# A Nanobody Against a Lachnospiraceae Toxin, Residue by Residue

The target is a toxin from Lachnospiraceae; the sequence shown may be only one of its domains.

Target: MDIKLSKAEVSRFLAEMNRILEDENFNIDTNFRLIKSTKEEIEYSTPFTLIDLDFDIFDVVNELKSLEVNHYSEAKLDEDDPNPPILLVFSKIIGGKEIYIKIKCRDINNIGQVICVSFHYAKWNMQYPYK

Starting nanobody, numbered sequentially along the chain: QVQLVESGGGLVQAGGSLRLSCAASGSIDYIVLYGWYRQAPGKERELVAAIRTGDGSTYYADSVKGRFTISRDNAKNTVYLQMNSLKPEDTAVYYCAAFTLIPPGVYWGQGTQVTVSS

The predicted pose of the binder on its target:
Amino acid sequence: MDIKLSKAEVSRFLAEMNRILEDENFNIDTNFRLIKSTKEEIEYSTPFTLIDLDFDIFDVVNELKSLEVNHYSEAKLDEDDPNPPILLVFSKIIGGKEIYIKIKCRDINNIGQVICVSFHYAKWNMQYPYK
Amino acid sequence: QVQLVESGGGLVQAGGSLRLSCAASGSIDYIVLYGWYRQAPGKERELVAAIRTGDGSTYYADSVKGRFTISRDNAKNTVYLQMNSLKPEDTAVYYCAAFTLIPPGVYWGQGTQVTVSS
Repeated sequence: MDIKLSKAEVSRFLAEMNRILEDENFNIDTNFRLIKSTKEEIEYSTPFTLIDLDFDIFDVVNELKSLEVNHYSEAKLDEDDPNPPILLVFSKIIGGKEIYIKIKCRDINNIGQVICVSFHYAKWNMQYPYK
Repeated sequence: QVQLVESGGGLVQAGGSLRLSCAASGSIDYIVLYGWYRQAPGKERELVAAIRTGDGSTYYADSVKGRFTISRDNAKNTVYLQMNSLKPEDTAVYYCAAFTLIPPGVYWGQGTQVTVSS
């Protein structure tokens, strides 16, 4: 299901995400997770994309910190999660190519976590409703 | 914390109508989406309808388009599912869900049974 978030809602999500990522007590092992799922088309997978860009997990975090409302593409429900938080999809040019970035946030026992579900080369042209 | 309480389920003949209600309470200001889900015995829970709190835009599953209508009363913090032209395959437990961005989360009601007899 596609959800149309407002500019204000996207801005609030980015502010909350950056509150977690920029906290002086930020811990990569507890406050962040990067999902490295394999895909049928390996060239549009997160593992392939990270190797091709020569990115580590901290490079991914830095790219998330620089996301802006104009990078927002869409929101959707996470059908694979039994308690499906809203997923936000962003895209930006990195290394000359569009990168598909899918993010959700969670609050577990008052510990904020940013989960990057996807960080890979976009297979399709991305839409930017607030560009 | 968000609490959701569904009501309005029951037994109805095929072709009949029911109206489900979902009363929301607690920290409701951060809810960005309400949804109605259903789960039939032996099946996975599925999204039936949803409504945006911001602009009131709606979503319907193909199986219920033209028969079901989701609506919201902001003053009462209540979401409704009007179910018309009910079919036996609509028999399920119906759950209200609320989705938040800050803090991110999803909240579920306890469910209300809808049974459609042929």

Every structure here was computed, and every verdict on binding was read from those modelled complexes rather than measured at the bench.

1. The first mutant carried V32F, in CDR1 of the starting design, which served as the first baseline. Its predicted target engagement was reduced relative to that baseline. Val32 had made only slight contact with the target's Glu9 and Ile86, whereas Phe32 rested against Leu5 and Ile86. Elsewhere, the binder's Leu33 lost Met1 and Leu77, and its Arg45 lost a hydrogen bond to the backbone of Pro82. The larger ring probably gained less than these losses cost. Val32 was kept.

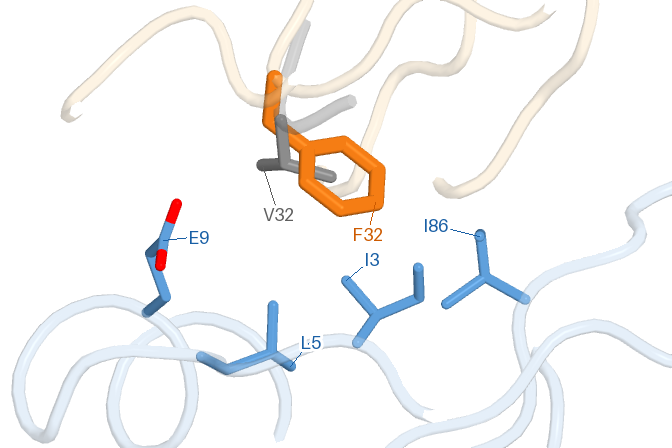
Close-up of V32F with the old side chain in gray, the new one in orange and target residues Ile3, Leu5, Glu9 and Ile86 in blue. These views use one predicted model apiece and draw its polar contacts as dashes; some don't hold up in repeat predictions, and the text doesn't count them.

2. Engineered into the same baseline, R52Y was predicted to loosen binding to the target by a large margin. Arg52, in CDR2, had touched the target's Ile3, hydrogen-bonded to the backbone of Lys4 and formed a salt bridge with Glu9. The complex modelled with Tyr52 was too uncertain for its contacts to be read. Tyrosine is neutral at this pH and cannot replace the salt bridge, which may be part of the reason. Arg52 stayed.

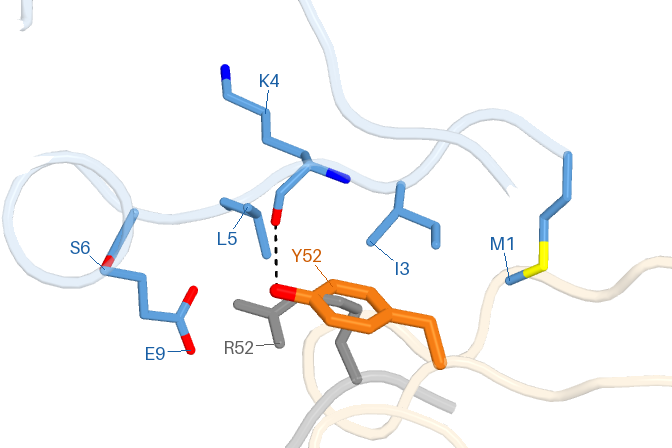
Close-up of R52Y, with target residues Met1, Ile3, Lys4, Leu5, Ser6 and Glu9.

3. The model suggested that F99I, in CDR3, did not appreciably affect recognition of the target. Phe99 had lain against the target's Leu77, Pro84 and Ile86; Ile99 met Pro85 and Ile86 instead. Contacts also shifted elsewhere: the binder's Tyr59 gained Ile3 and a hydrogen bond to the backbone of Lys4, while Arg45 lost its bond to Pro82. Isoleucine is also hydrophobic, so it plausibly kept enough of the greasy contact. With no gain predicted, the baseline retained Phe99.

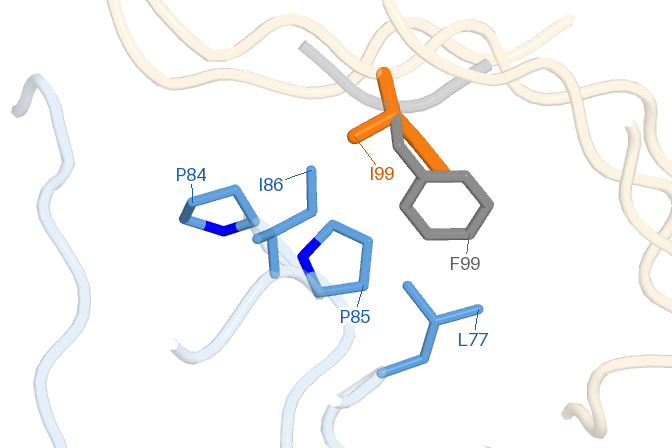
Close-up of F99I, with target residues Leu77, Pro84, Pro85 and Ile86.

4. Consider P104A, also in CDR3, which was predicted to improve binding. Pro104 had sat against the target's Cys105 and Arg106. Ala104 instead formed a backbone-to-backbone hydrogen bond with Cys105, while the binder's Leu101 gained Leu88 and its Pro103 gained Arg106. The smaller side chain may have let the loop settle closer to the target. P104A was carried forward into a new baseline.

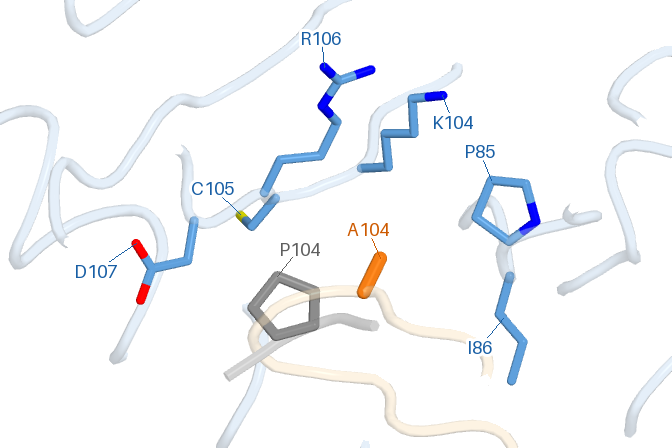
Close-up of P104A, with target residues Pro85, Ile86, Lys104, Cys105, Arg106 and Asp107.

5. Per the model, binding after L101N moved sharply downward relative to the new baseline. Leu101, in CDR3, had been surrounded by the target's Leu5, Glu9, Phe13, Ile86 and Leu88, a mostly hydrophobic set. No trustworthy arrangement emerged for Asn101, so its contacts cannot be described. A polar amide is probably a poor substitute for leucine among such neighbors. Leu101 remained.

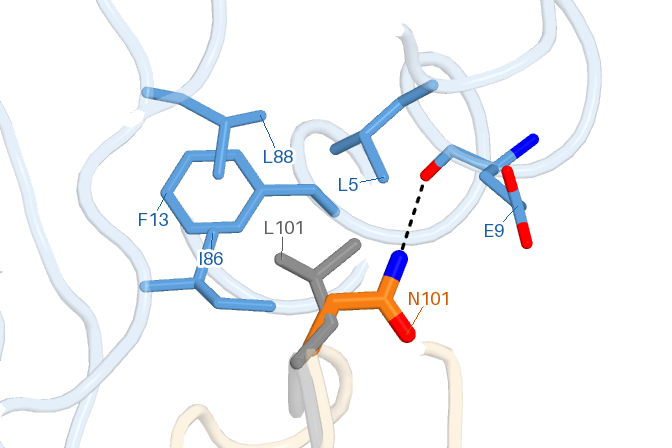
Close-up of L101N, with target residues Leu5, Glu9, Phe13, Ile86 and Leu88.

6. Next to the baseline, the R52K mutant was predicted to bind the target worse. This change returned to CDR2, where Arg52 bonded to the backbone of the target's Lys4 and paired with Glu9. Lys52 kept both interactions and added contact with Lys4 and Leu5. The positive charge was preserved, so the listed contacts do not explain the decline. The baseline kept Arg52.

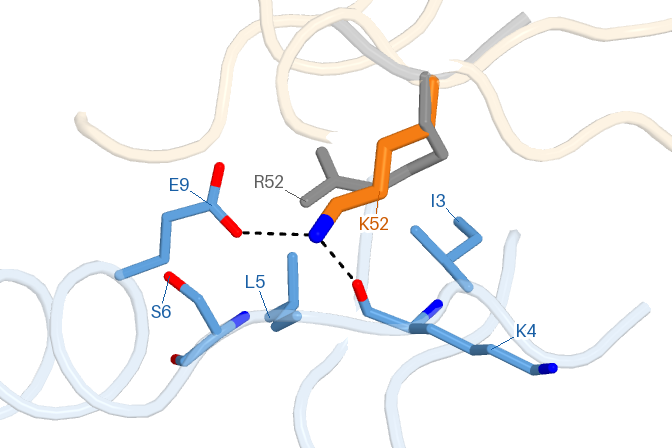
Close-up of R52K, with target residues Ile3, Lys4, Leu5, Ser6 and Glu9.

7. Predicted target engagement with V106P, near the end of CDR3, was improved relative to the baseline. Val106 had only grazed the target's Asn83, Pro84 and Pro85, whereas Pro106 sat firmly against Asn83 and Pro84. The binder's Val32 also gained Leu5 and Glu9, although Leu101 lost Glu9 and Leu88. Proline's restricted backbone may have helped hold the loop in a favorable shape. V106P joined P104A in the baseline.

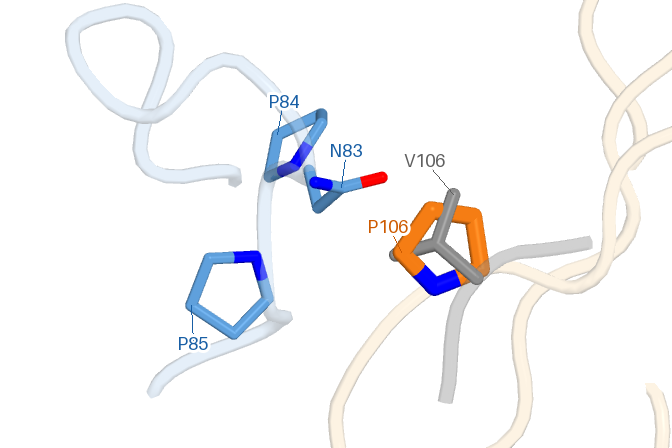
Close-up of V106P, with target residues Asn83, Pro84 and Pro85.

8. Engineered into this baseline, A104F was predicted to loosen binding to the target. Ala104 had touched the target's Lys104 and shared a backbone-to-backbone hydrogen bond with Cys105. Phe104 reached more residues, namely Phe13, Glu16, Ile20, Cys105 and Arg106, but that backbone bond was gone. The binder's Leu101 gave up Leu5, and its Ile102 gave up Phe13 and Cys105. The ring was probably too bulky to fit without disturbing its neighbors. Ala104 was retained.

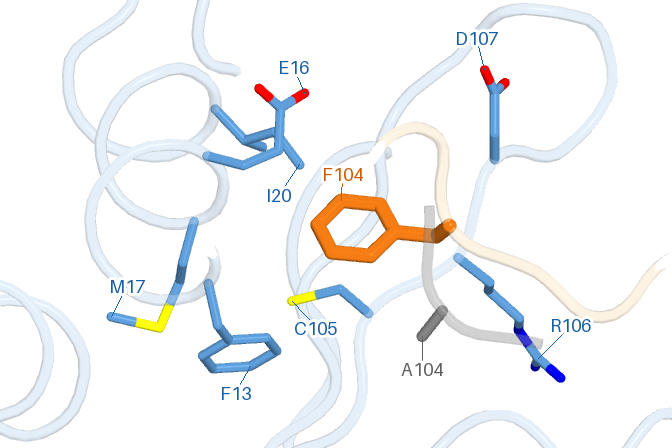
Close-up of A104F, with the old binder laid onto the new pose and target residues Phe13, Glu16, Met17, Ile20, Cys105, Arg106 and Asp107.

9. The model suggested that G105E, again in CDR3, enhanced recognition of the target. Gly105, which has no side chain beyond hydrogen, had come only lightly near the target's Pro84, Pro85 and Ile86. Glu105 lay against Pro85 and formed a salt bridge with Lys104. In the same model, the binder's Arg45 engaged Pro82 and its Tyr59 gained Glu79. The new pairing of opposite charges likely contributed. G105E was added to the baseline.

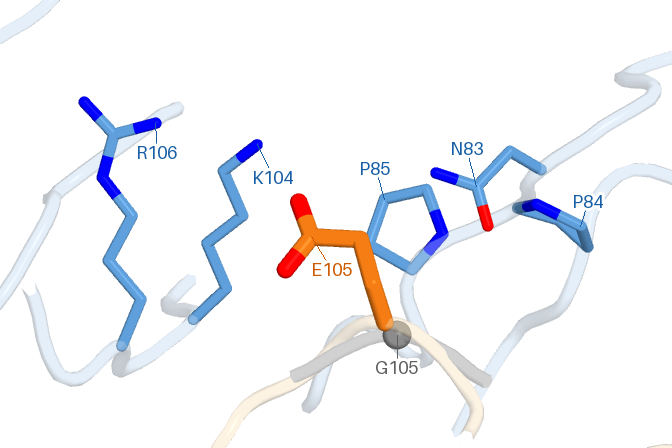
Close-up of G105E, with target residues Asn83, Pro84, Pro85, Lys104 and Arg106.

10. Consider Y59F, in CDR2, which was predicted to leave binding about as it was. Tyr59 had touched the target's Met1 and Glu79, and Phe59 touched the same two residues. The change removes only a hydroxyl group and keeps the aromatic ring, so the ring probably supplies most of what this position offers. Tyr59 stayed in the baseline.

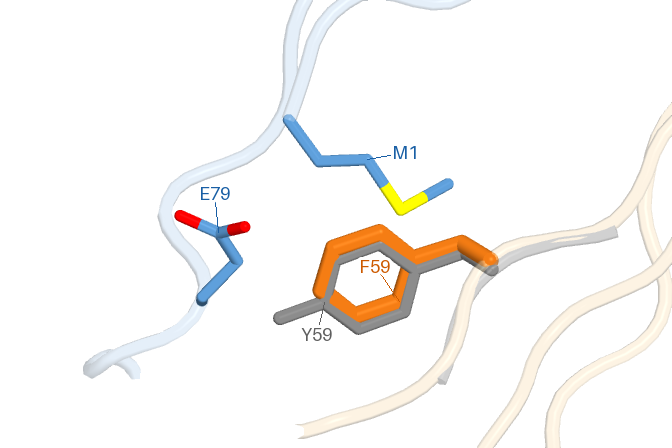
Close-up of Y59F, with target residues Met1 and Glu79.

11. Per the model, binding after F99M moved downward relative to the baseline. Phe99 had contacted the target's Leu77, Pro84 and Ile86, but Met99 held on to Ile86 alone. Methionine is hydrophobic yet lacks an aromatic ring, and it apparently filled this site less completely. The baseline kept Phe99.

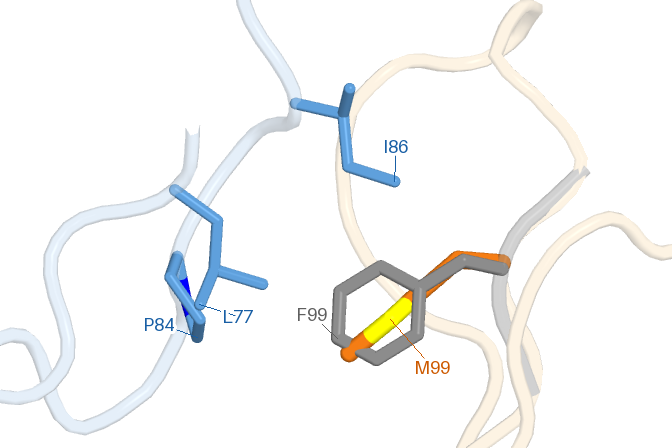
Close-up of F99M, with target residues Leu77, Pro84 and Ile86.

12. Next to the baseline, the A104P mutant was predicted to bind the target about equally well. Ala104 had touched the target's Pro85 and Lys104 and made backbone-to-backbone hydrogen bonds with Ile86 and Cys105. Pro104 kept the bond with Ile86, lost the one with Cys105 and gained contact with Arg106. Meanwhile, the binder's Glu105 switched its salt bridge from Lys104 to Arg106. These exchanges may have offset one another. Ala104 was kept.

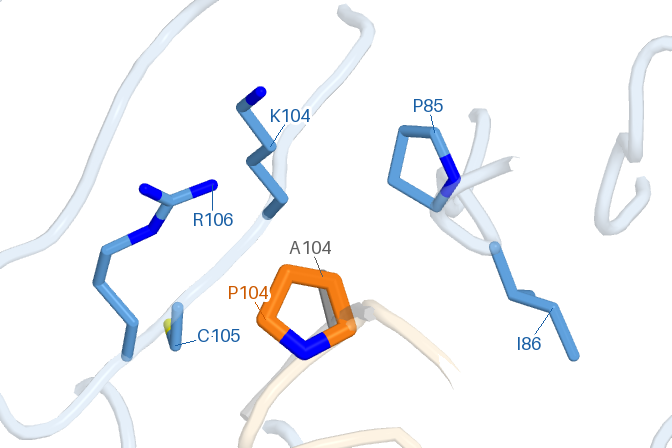
Close-up of A104P, with target residues Pro85, Ile86, Lys104, Cys105 and Arg106.

13. Predicted target engagement with R52V was comparable to that of the baseline. Arg52 had bonded to the backbone of the target's Lys4 and paired with Glu9; Val52 made only faint contact with Ile3 and Lys4. Losing both polar interactions without a clear penalty is surprising, and the contacts do not account for it. It does suggest that positive charge alone does not decide this position. Arg52 remained in the baseline.

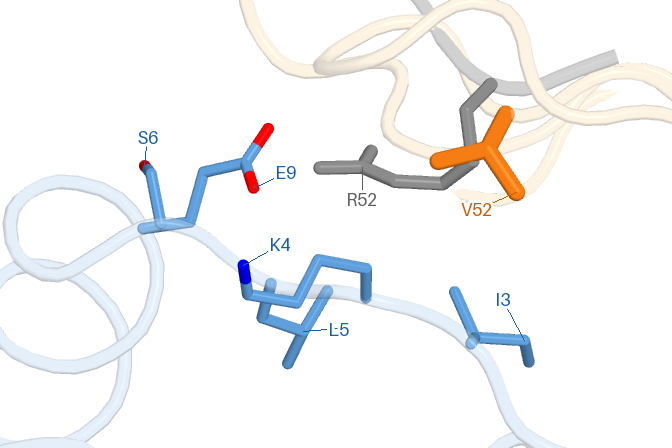
Close-up of R52V, with target residues Ile3, Lys4, Leu5, Ser6 and Glu9.

14. Engineered into the baseline, F99L was predicted to loosen binding to the target severely. Leu99 kept contact with the target's Ile86 but lost Leu77 and Pro84, both of which Phe99 had reached. Leucine is hydrophobic but smaller than phenylalanine, so it probably left part of the surface uncovered. Phe99 was retained.

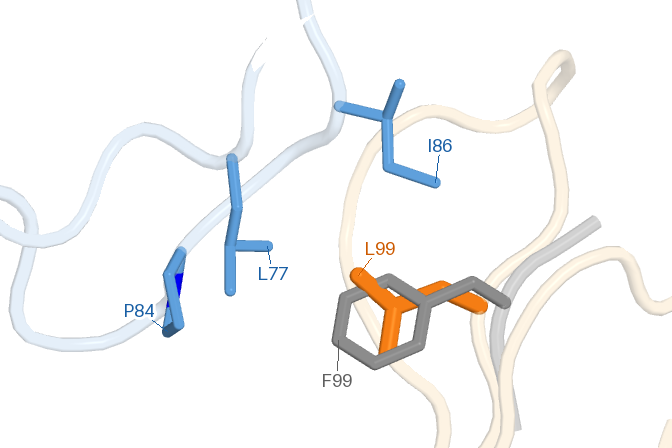
Close-up of F99L, with target residues Leu77, Pro84 and Ile86.

15. The model suggested that Y30T, in CDR1, had little effect on recognition of the target. Tyr30 had rested against the target's Arg12, while the smaller Thr30 only skimmed it. This contact therefore seems to contribute little to the predicted binding. The baseline kept Tyr30.

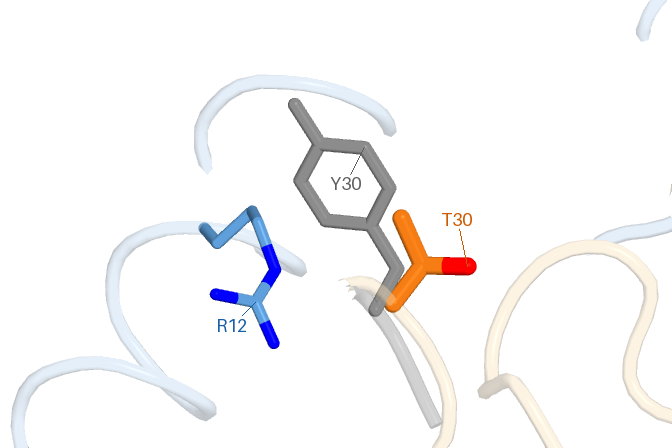
Close-up of Y30T, with target residue Arg12.

16. Consider A104Y, which was predicted to worsen binding sharply. Ala104's contacts with the target's Pro85 and Lys104, and its backbone bonds with Ile86 and Cys105, gave way to contacts with Cys105 and Arg106. The binder's Glu105 lost both Pro85 and its salt bridge with Lys104, and Tyr59 lost Glu79. As with phenylalanine here, a large aromatic side chain probably crowded the site. Ala104 stayed.

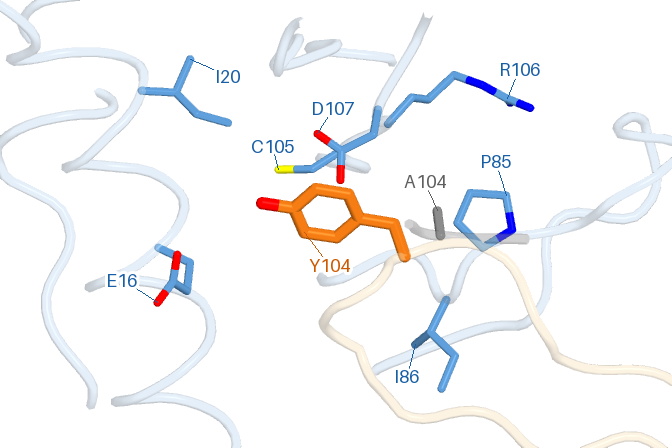
Close-up of A104Y, with target residues Glu16, Ile20, Pro85, Ile86, Cys105, Arg106 and Asp107.

The best design overall was therefore the starting nanobody with P104A + V106P + G105E, predicted to bind far better than the start.

Final design: QVQLVESGGGLVQAGGSLRLSCAASGSIDYIVLYGWYRQAPGKERELVAAIRTGDGSTYYADSVKGRFTISRDNAKNTVYLQMNSLKPEDTAVYYCAAFTLIPAEPYWGQGTQVTVSS

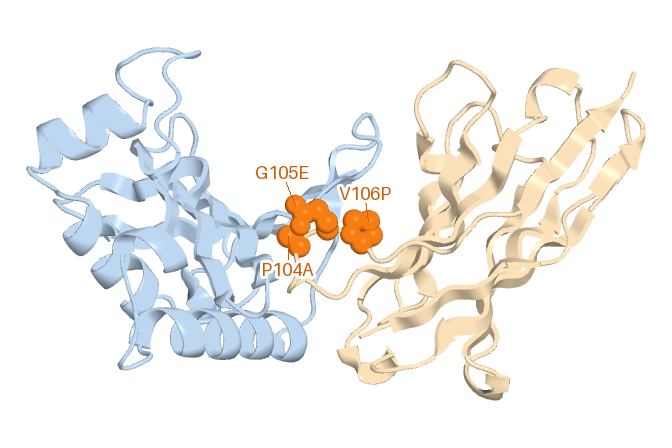
The whole final complex, with the target in pale blue, the binder in pale orange and the side chains that differ from the start shown as orange spheres.

**What this target wants from a binder**

The predictions favor a CDR3 that combines hydrophobic anchors with a compact, well-placed tip. At binder position 101, they favor leucine among the target's Leu5, Phe13 and Ile86, and advise against polar asparagine. At 99, phenylalanine is the safest choice: methionine and leucine fared worse, although isoleucine held level in the original background.

At 104, a small residue is favored and bulky aromatics are best avoided. Alanine beat proline in the first background but only matched it later, so that preference depends on context. Glutamate at 105, facing the target's Lys104, and proline at 106, against Asn83, were each favored when tested singly.

In CDR2, arginine at 52 remains a sensible default. Lysine and especially tyrosine were predicted to be worse, yet valine matched it, so the salt bridge with Glu9 is not clearly essential. An aromatic ring suits position 59, with or without its hydroxyl. In CDR1, valine is favored over phenylalanine at 32, while position 30 appears tolerant and offers room for other needs.